The target was an exosome protein from unclassified Euryarchaeota, possibly a single domain of it.

Target sequence: MNKIFSILHARAYSHATEDLDKVKMAVLSTVGEADFNVTSGEGHHGNPIEIVEVAVDKEDDIIRFFERFDKKDIEALKGTLNARVDDGCNLFVKVDKQSAFKGIIKLGTGDDVISVRVKVRVFPAKPELAQSAADAFLTQLIRKKD

Starting minibinder sequence: MSEKAKKIEERKQELRKEIRKVYKEIRELFESGKNSEDEDEIMKGFKELSKELEKLFDELQKLKKQE

Folding the sequences together gives this model.
Amino acid sequence: MNKIFSILHARAYSHATEDLDKVKMAVLSTVGEADFNVTSGEGHHGNPIEIVEVAVDKEDDIIRFFERFDKKDIEALKGTLNARVDDGCNLFVKVDKQSAFKGIIKLGTGDDVISVRVKVRVFPAKPELAQSAADAFLTQLIRKKD
Amino acid sequence: MSEKAKKIEERKQELRKEIRKVYKEIRELFESGKNSEDEDEIMKGFKELSKELEKLFDELQKLKKQE
């Protein structure tokens, strides 16, 4: 059986007033990977910003990312797949950063988030096929939570 | 893969296991509602392990560029 997900990328910003290690912990809580790539940048003049990134390439670990959400959030992901899948078959998910530090994985909105991008493996690589594959996966995940 | 790169990968795997243990400890602390002194100690351990893993990530990337 071929993989349904090929790779997950996560990115979070750590602003100058934030504890970088707490941001790293939030990313670890979200995706289960601690092999961070941290790069530095500048925000609005004089305020350093650090960018925390990780990649997850083992499908079991990518599946565990989705399993960390409660049923209500998985249902919300399923109901909004058409807005979350791009032409490259990437599925986008935002995770609430503050809750993630405490190990509570919830869908997030706005800027205080961990941005997750998951490549859906479909052949041919068409976004409608990626949406259908993700929908089937999330449907099975909802059933497991019943 | 060079012998040096292989050693780096092995050390990274050890660090990832240690970080996951620290993560489990902080999760248990949050769920229990226990005092912040234990949180600070656990977070200090996480910081040290994370910095070492980041250094090894950078070192491995440099080796890949040379190849």

Every structure and binding outcome described here came from computation rather than experiment.

The candidate with Glu54Gly, in the binder's second helix, was predicted to be a weaker hit than its parent, the starting design. Glu54 had formed a salt bridge with the target's Lys24 and rested against its Val38. The variant could not be placed reliably on the target. Glycine offers neither charge nor a side chain for packing, which may explain the loss. The parent was kept.

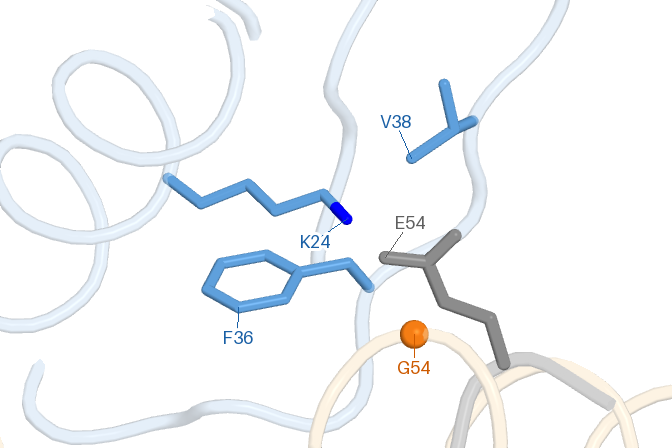
Glu54Gly is overlaid on the parent's pose near target Lys24, Phe36 and Val38, with the old side chain gray, the new residue orange and target residues blue. Throughout, dashed lines are the polar contacts of just the one model drawn; only those that persist from model to model count as bonds in the text.

Taken on its own, Phe30Trp in the first helix appeared to disfavor binding in the model, and the parent stayed. Phe30 had lain against the target's Phe101 and Lys102, at the end of a helix. With tryptophan, the binding arrangement was uncertain. The larger ring may have been too bulky for this spot, although no dependable structure showed a clash.

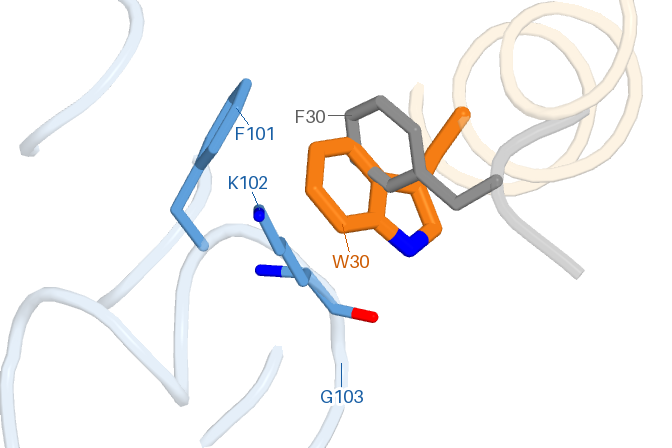
Phe30Trp is overlaid on the parent's pose beside target Phe101, Lys102 and Gly103.

When introduced into this binder, Glu54Met impaired predicted binding and was set aside. Again, no trustworthy pose emerged. Methionine keeps a long side chain and suits a helix, but it cannot pair with the target's Lys24 as glutamate did. Together with the glycine result, this suggested that the negative charge mattered more than length alone.

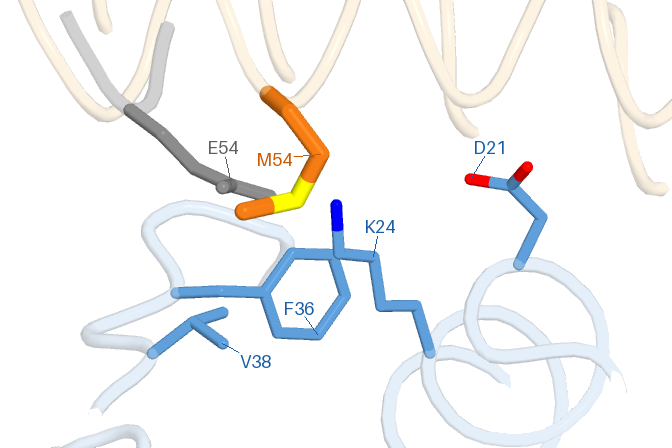
Glu54Met is overlaid on the parent's pose near target Asp21, Lys24, Phe36 and Val38.

The binder with Ile19Arg, in the first helix, was a stronger predicted hit and became the parent. Isoleucine had touched only the target's Ala34. Arginine lay against target Leu28 and formed a salt bridge with Glu33 in the adjoining loop. The binder's Arg16 meanwhile switched its salt bridge from target Glu33 to Asp35, amid other packing changes. Arginine probably suited this site because its hydrocarbon stem can cover a nonpolar residue while its charged tip reaches an acidic one.

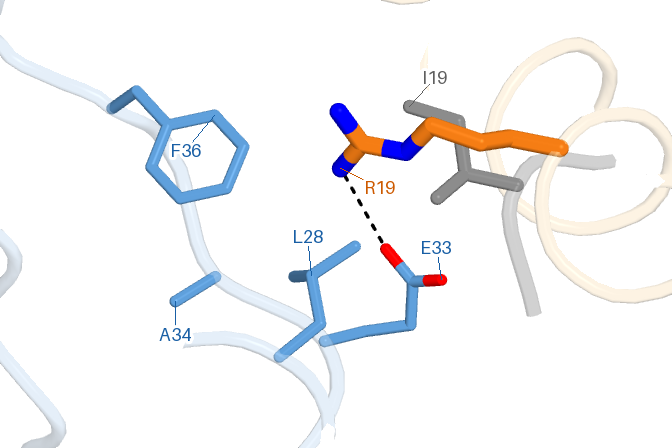
Ile19Arg is shown with target Leu28, Glu33, Ala34 and Phe36.

By itself, Phe57His in the second helix was predicted to favor binding, and it was carried forward with Arg19. Phenylalanine had simply leaned on the target's Asp35. Histidine preserved that contact and added a hydrogen bond to the same residue. A ring able to donate a hydrogen bond was plausibly a better neighbor for a carboxylate. Farther along the interface, the binder's Ile26 picked up target Phe101, and its Phe30 regained target Lys102.

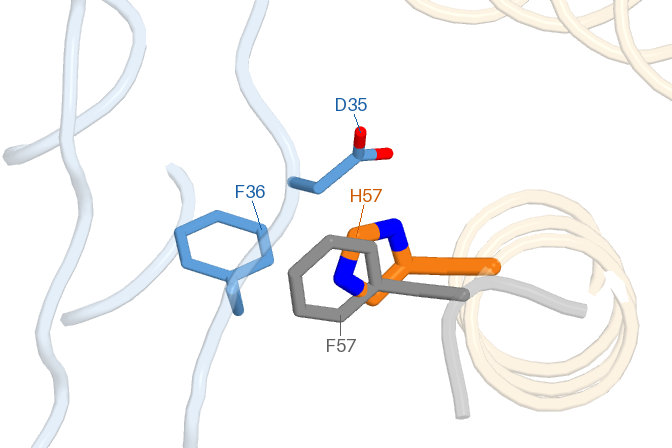
Phe57His is shown beside target Asp35 and Phe36.

Introducing His57Asn greatly impaired modelled binding, so histidine was retained. Asparagine still touched the target's Asp35 but made no hydrogen bond to it. The binder's Arg19 also lost a hydrogen bond that it had been making to the backbone of target Ala34. Polarity alone was evidently insufficient, and the shorter amide may have lacked the reach or geometry of the histidine ring.

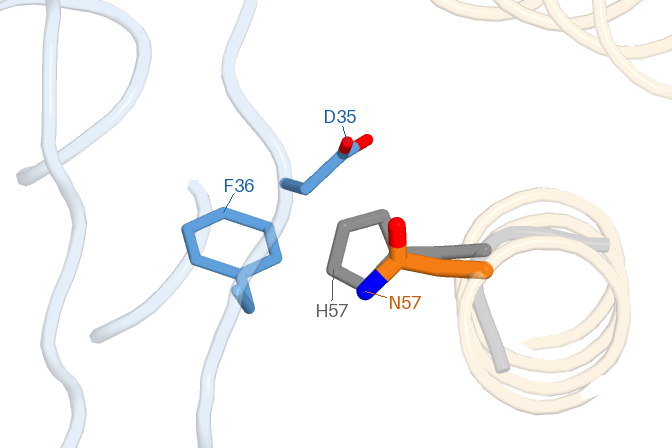
His57Asn is shown beside target Asp35 and Phe36.

The candidate with Phe46Tyr, in the second helix, was predicted to be a far weaker hit than the parent and was dropped. Phe46 had sat against the target helix bearing Asp21, Lys24, Met25 and Leu28. Tyrosine gained a hydrogen bond to the backbone of that Met25 but lost touch with Lys24. The binder's Ile26 and Met43 also lost target Phe101. Accommodating the hydroxyl may have disturbed the surrounding packing, costing more than the new bond returned.

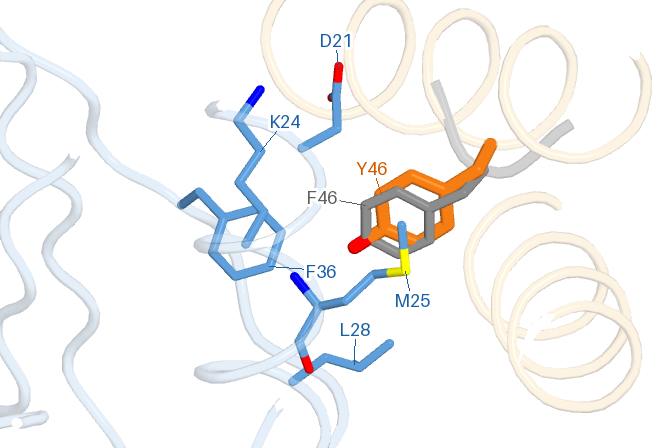
Phe46Tyr is shown among target Asp21, Lys24, Met25, Leu28 and Phe36.

As a single change, the reversion Arg19Ile strongly disfavored predicted binding, and arginine stayed. Isoleucine touched only the target's Ala34, giving up the Leu28 packing, the Glu33 salt bridge and the backbone hydrogen bond. The binder's Arg16 paired with target Glu33 again, and its Arg20 bonded to the backbone of target Gly32. These neighboring arginines apparently could not replace one at position 19.

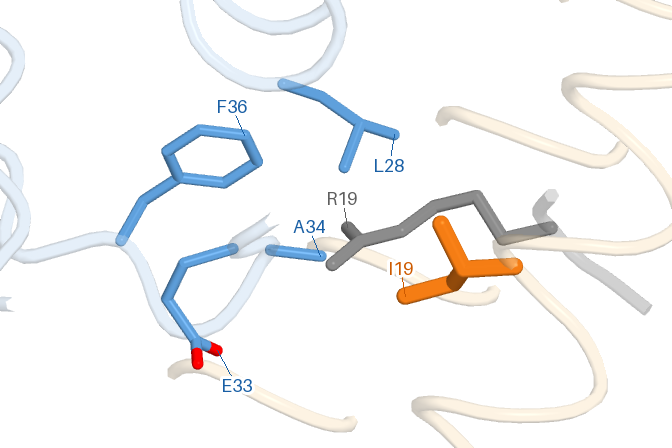
Arg19Ile is shown with target Leu28, Glu33, Ala34 and Phe36.

Placed in the binder's first helix, Val22Gly improved computed binding, giving a new parent that also held Arg19 and His57. Valine had made no consistent contact with the target, and glycine only grazed the target's Met25. The contacts did not explain the gain. Removing the side chain might have let nearby residues settle differently, but glycine usually destabilizes helices, so this was no general recipe.

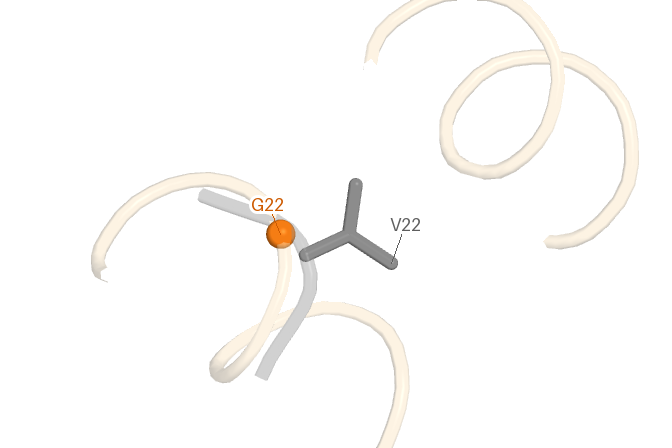
Val22Gly is shown with no target residue near enough to be drawn.

The binder with Arg20Leu, also in the first helix, was a much weaker predicted hit, and the parent was kept. Both side chains merely brushed the target's Glu33, so direct contacts did not account for the drop. One possibility was that positive charge near this acidic loop helped even without a salt bridge.

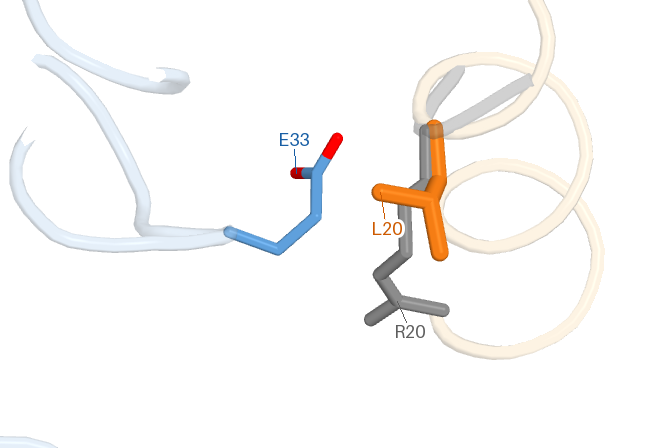
Arg20Leu is shown near target Glu33.

Taken alone in the parent containing Gly22, Arg19Ile was predicted to disfavor binding heavily and was not adopted. Arginine had again been engaging the target's Leu28, Glu33 and Ala34 backbone. This time the isoleucine variant had no reliable placement. The repeat supported the inference that position 19 benefited from a long, charged hydrogen-bond donor.

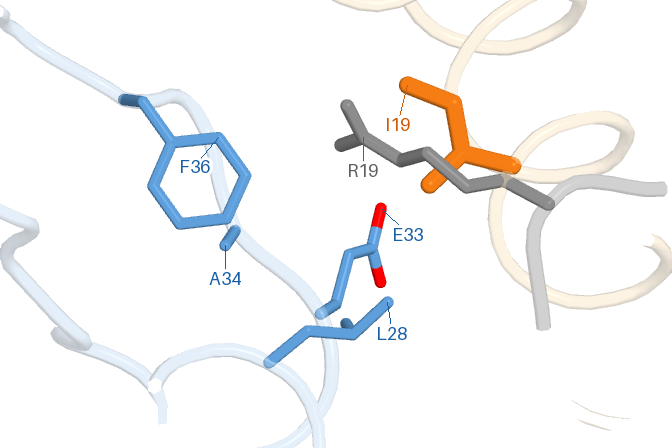
Arg19Ile is shown in the Gly22 background with target Leu28, Glu33, Ala34 and Phe36.

When introduced into the first helix, Tyr23Thr impaired predicted binding, leaving the parent unchanged. Tyrosine had stretched across the target's Met25, Leu28 and Ser29 and hydrogen-bonded to its Glu33. Threonine reached only Met25. Although it also carries a hydroxyl, it was probably too short to span the distance from the target helix to the loop.

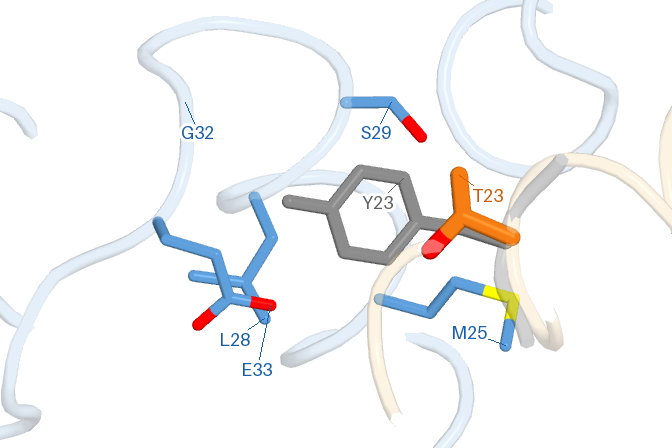
Tyr23Thr is shown with target Met25, Leu28, Ser29, Gly32 and Glu33.

The candidate with Met43Asp, in the second helix, was a far weaker hit by prediction and was discarded. Methionine had nestled against the target's Asp21, Lys22, Met25 and Phe101. The variant bound in a different modelled pose, with aspartate touching target Ile7, hydrogen-bonding to His9 and forming a salt bridge with Arg117. A short acidic side chain probably fitted poorly in the original, partly nonpolar site beside another aspartate. The new polar contacts belonged to a displaced binder and did not make up the loss.

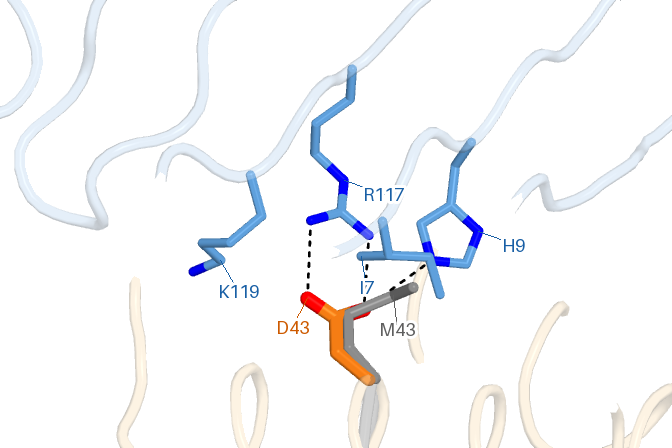
Met43Asp is shown near target Ile7, His9, Arg117 and Lys119, with the parent binder overlaid on the new pose.

On its own in the Gly22 parent, Phe46Tyr strongly disfavored modelled binding, and phenylalanine remained. The parent's ring still lay against the target's Asp21, Lys24, Met25 and Leu28, whereas the variant's position on the target was unresolved. Seeing the same outcome in both backgrounds suggested that this site had little tolerance for an added hydroxyl.

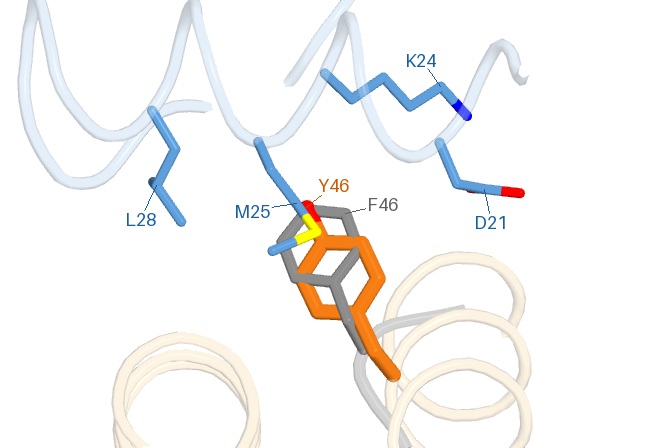
Phe46Tyr is shown in the Gly22 background with target Asp21, Lys24, Met25 and Leu28.

Introducing Gln13Lys into the first helix had essentially no effect on predicted binding, so the parent was retained. Neither residue made a lasting contact with the target. Exchanging one long polar side chain for another was apparently tolerated here, and the extra positive charge found no partner.

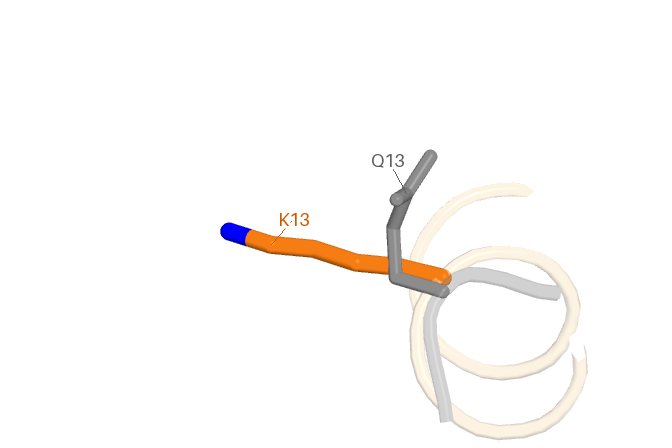
Gln13Lys is shown with no target residue near enough to be drawn.

The binder with Tyr23Pro was predicted to be a weaker hit than the parent and was not carried forward. Proline kept contact with the target's Met25, Leu28 and Ser29 but lacked the hydrogen bond to its Glu33. That bond and the broad aromatic face were also missing with threonine, making them plausible shared reasons for the losses. Proline may additionally have strained the helix.

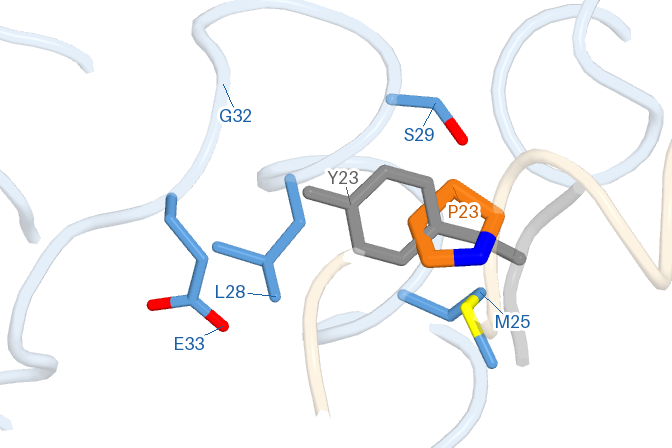
Tyr23Pro is shown with target Met25, Leu28, Ser29, Gly32 and Glu33.

Taken by itself, Glu39Ala in the second helix greatly disfavored computed binding, and the parent stood. Glutamate had formed a salt bridge with the target's Lys22 while lying against its Phe101. Alanine held neither contact, and the binder's Met43 lost target Phe101 too. Glu39 thus seemed to secure this end of the interface through both its charge and its length.

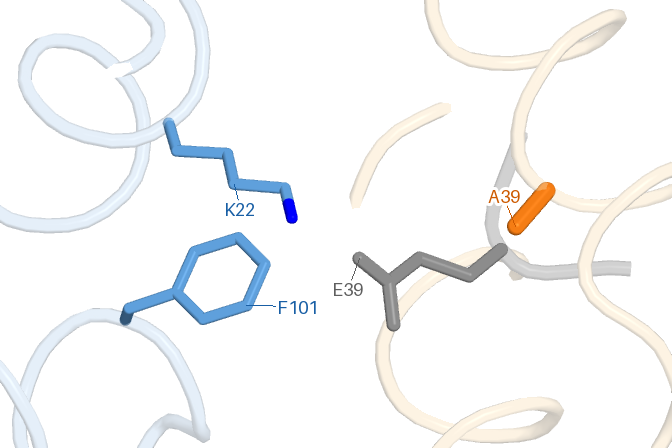
Glu39Ala is shown with target Lys22 and Phe101.

The best design overall combined Ile19Arg, Phe57His and Val22Gly. It was predicted to bind far better than the starting design, with a confidently modelled interface.

Final sequence: MSEKAKKIEERKQELRKERRKGYKEIRELFESGKNSEDEDEIMKGFKELSKELEKLHDELQKLKKQE

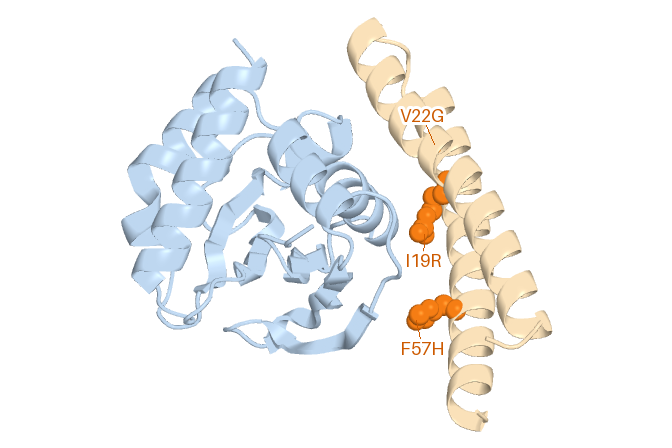
The final complex is shown with the target pale blue, the binder pale orange and the side chains that differ from the start as orange spheres.

For this target, the predictions favored nonpolar packing over its Met25, Leu28 and Phe101, flanked by matched charges. On the binder, that meant phenylalanine at positions 30 and 46, flexible methionine at 43 and tyrosine at 23, with Ile26 also contributing contacts. The target's acidic loop, Glu33 to Asp35, was best met by positive charges and hydrogen-bond donors, especially binder Arg19 and His57, accompanied by Lys12 and Arg16. Binder Glu39 complemented target Lys22. Glu54 was preferred in the starting design, although its salt bridge to target Lys24 was not among the final contacts. The models also favored binder Arg20 and Gly22 for reasons the contacts left unclear, while position 13 accepted glutamine or lysine.

The predictions argued against enlarging the binder's rings at 30 or 46, putting an acid at 43, shortening the side chains at 23 or 57, or removing the charges at 19, 20, 39 or 54. Added hydrogen bonds and salt bridges were favored when the main packing survived, and disfavored when it was disturbed.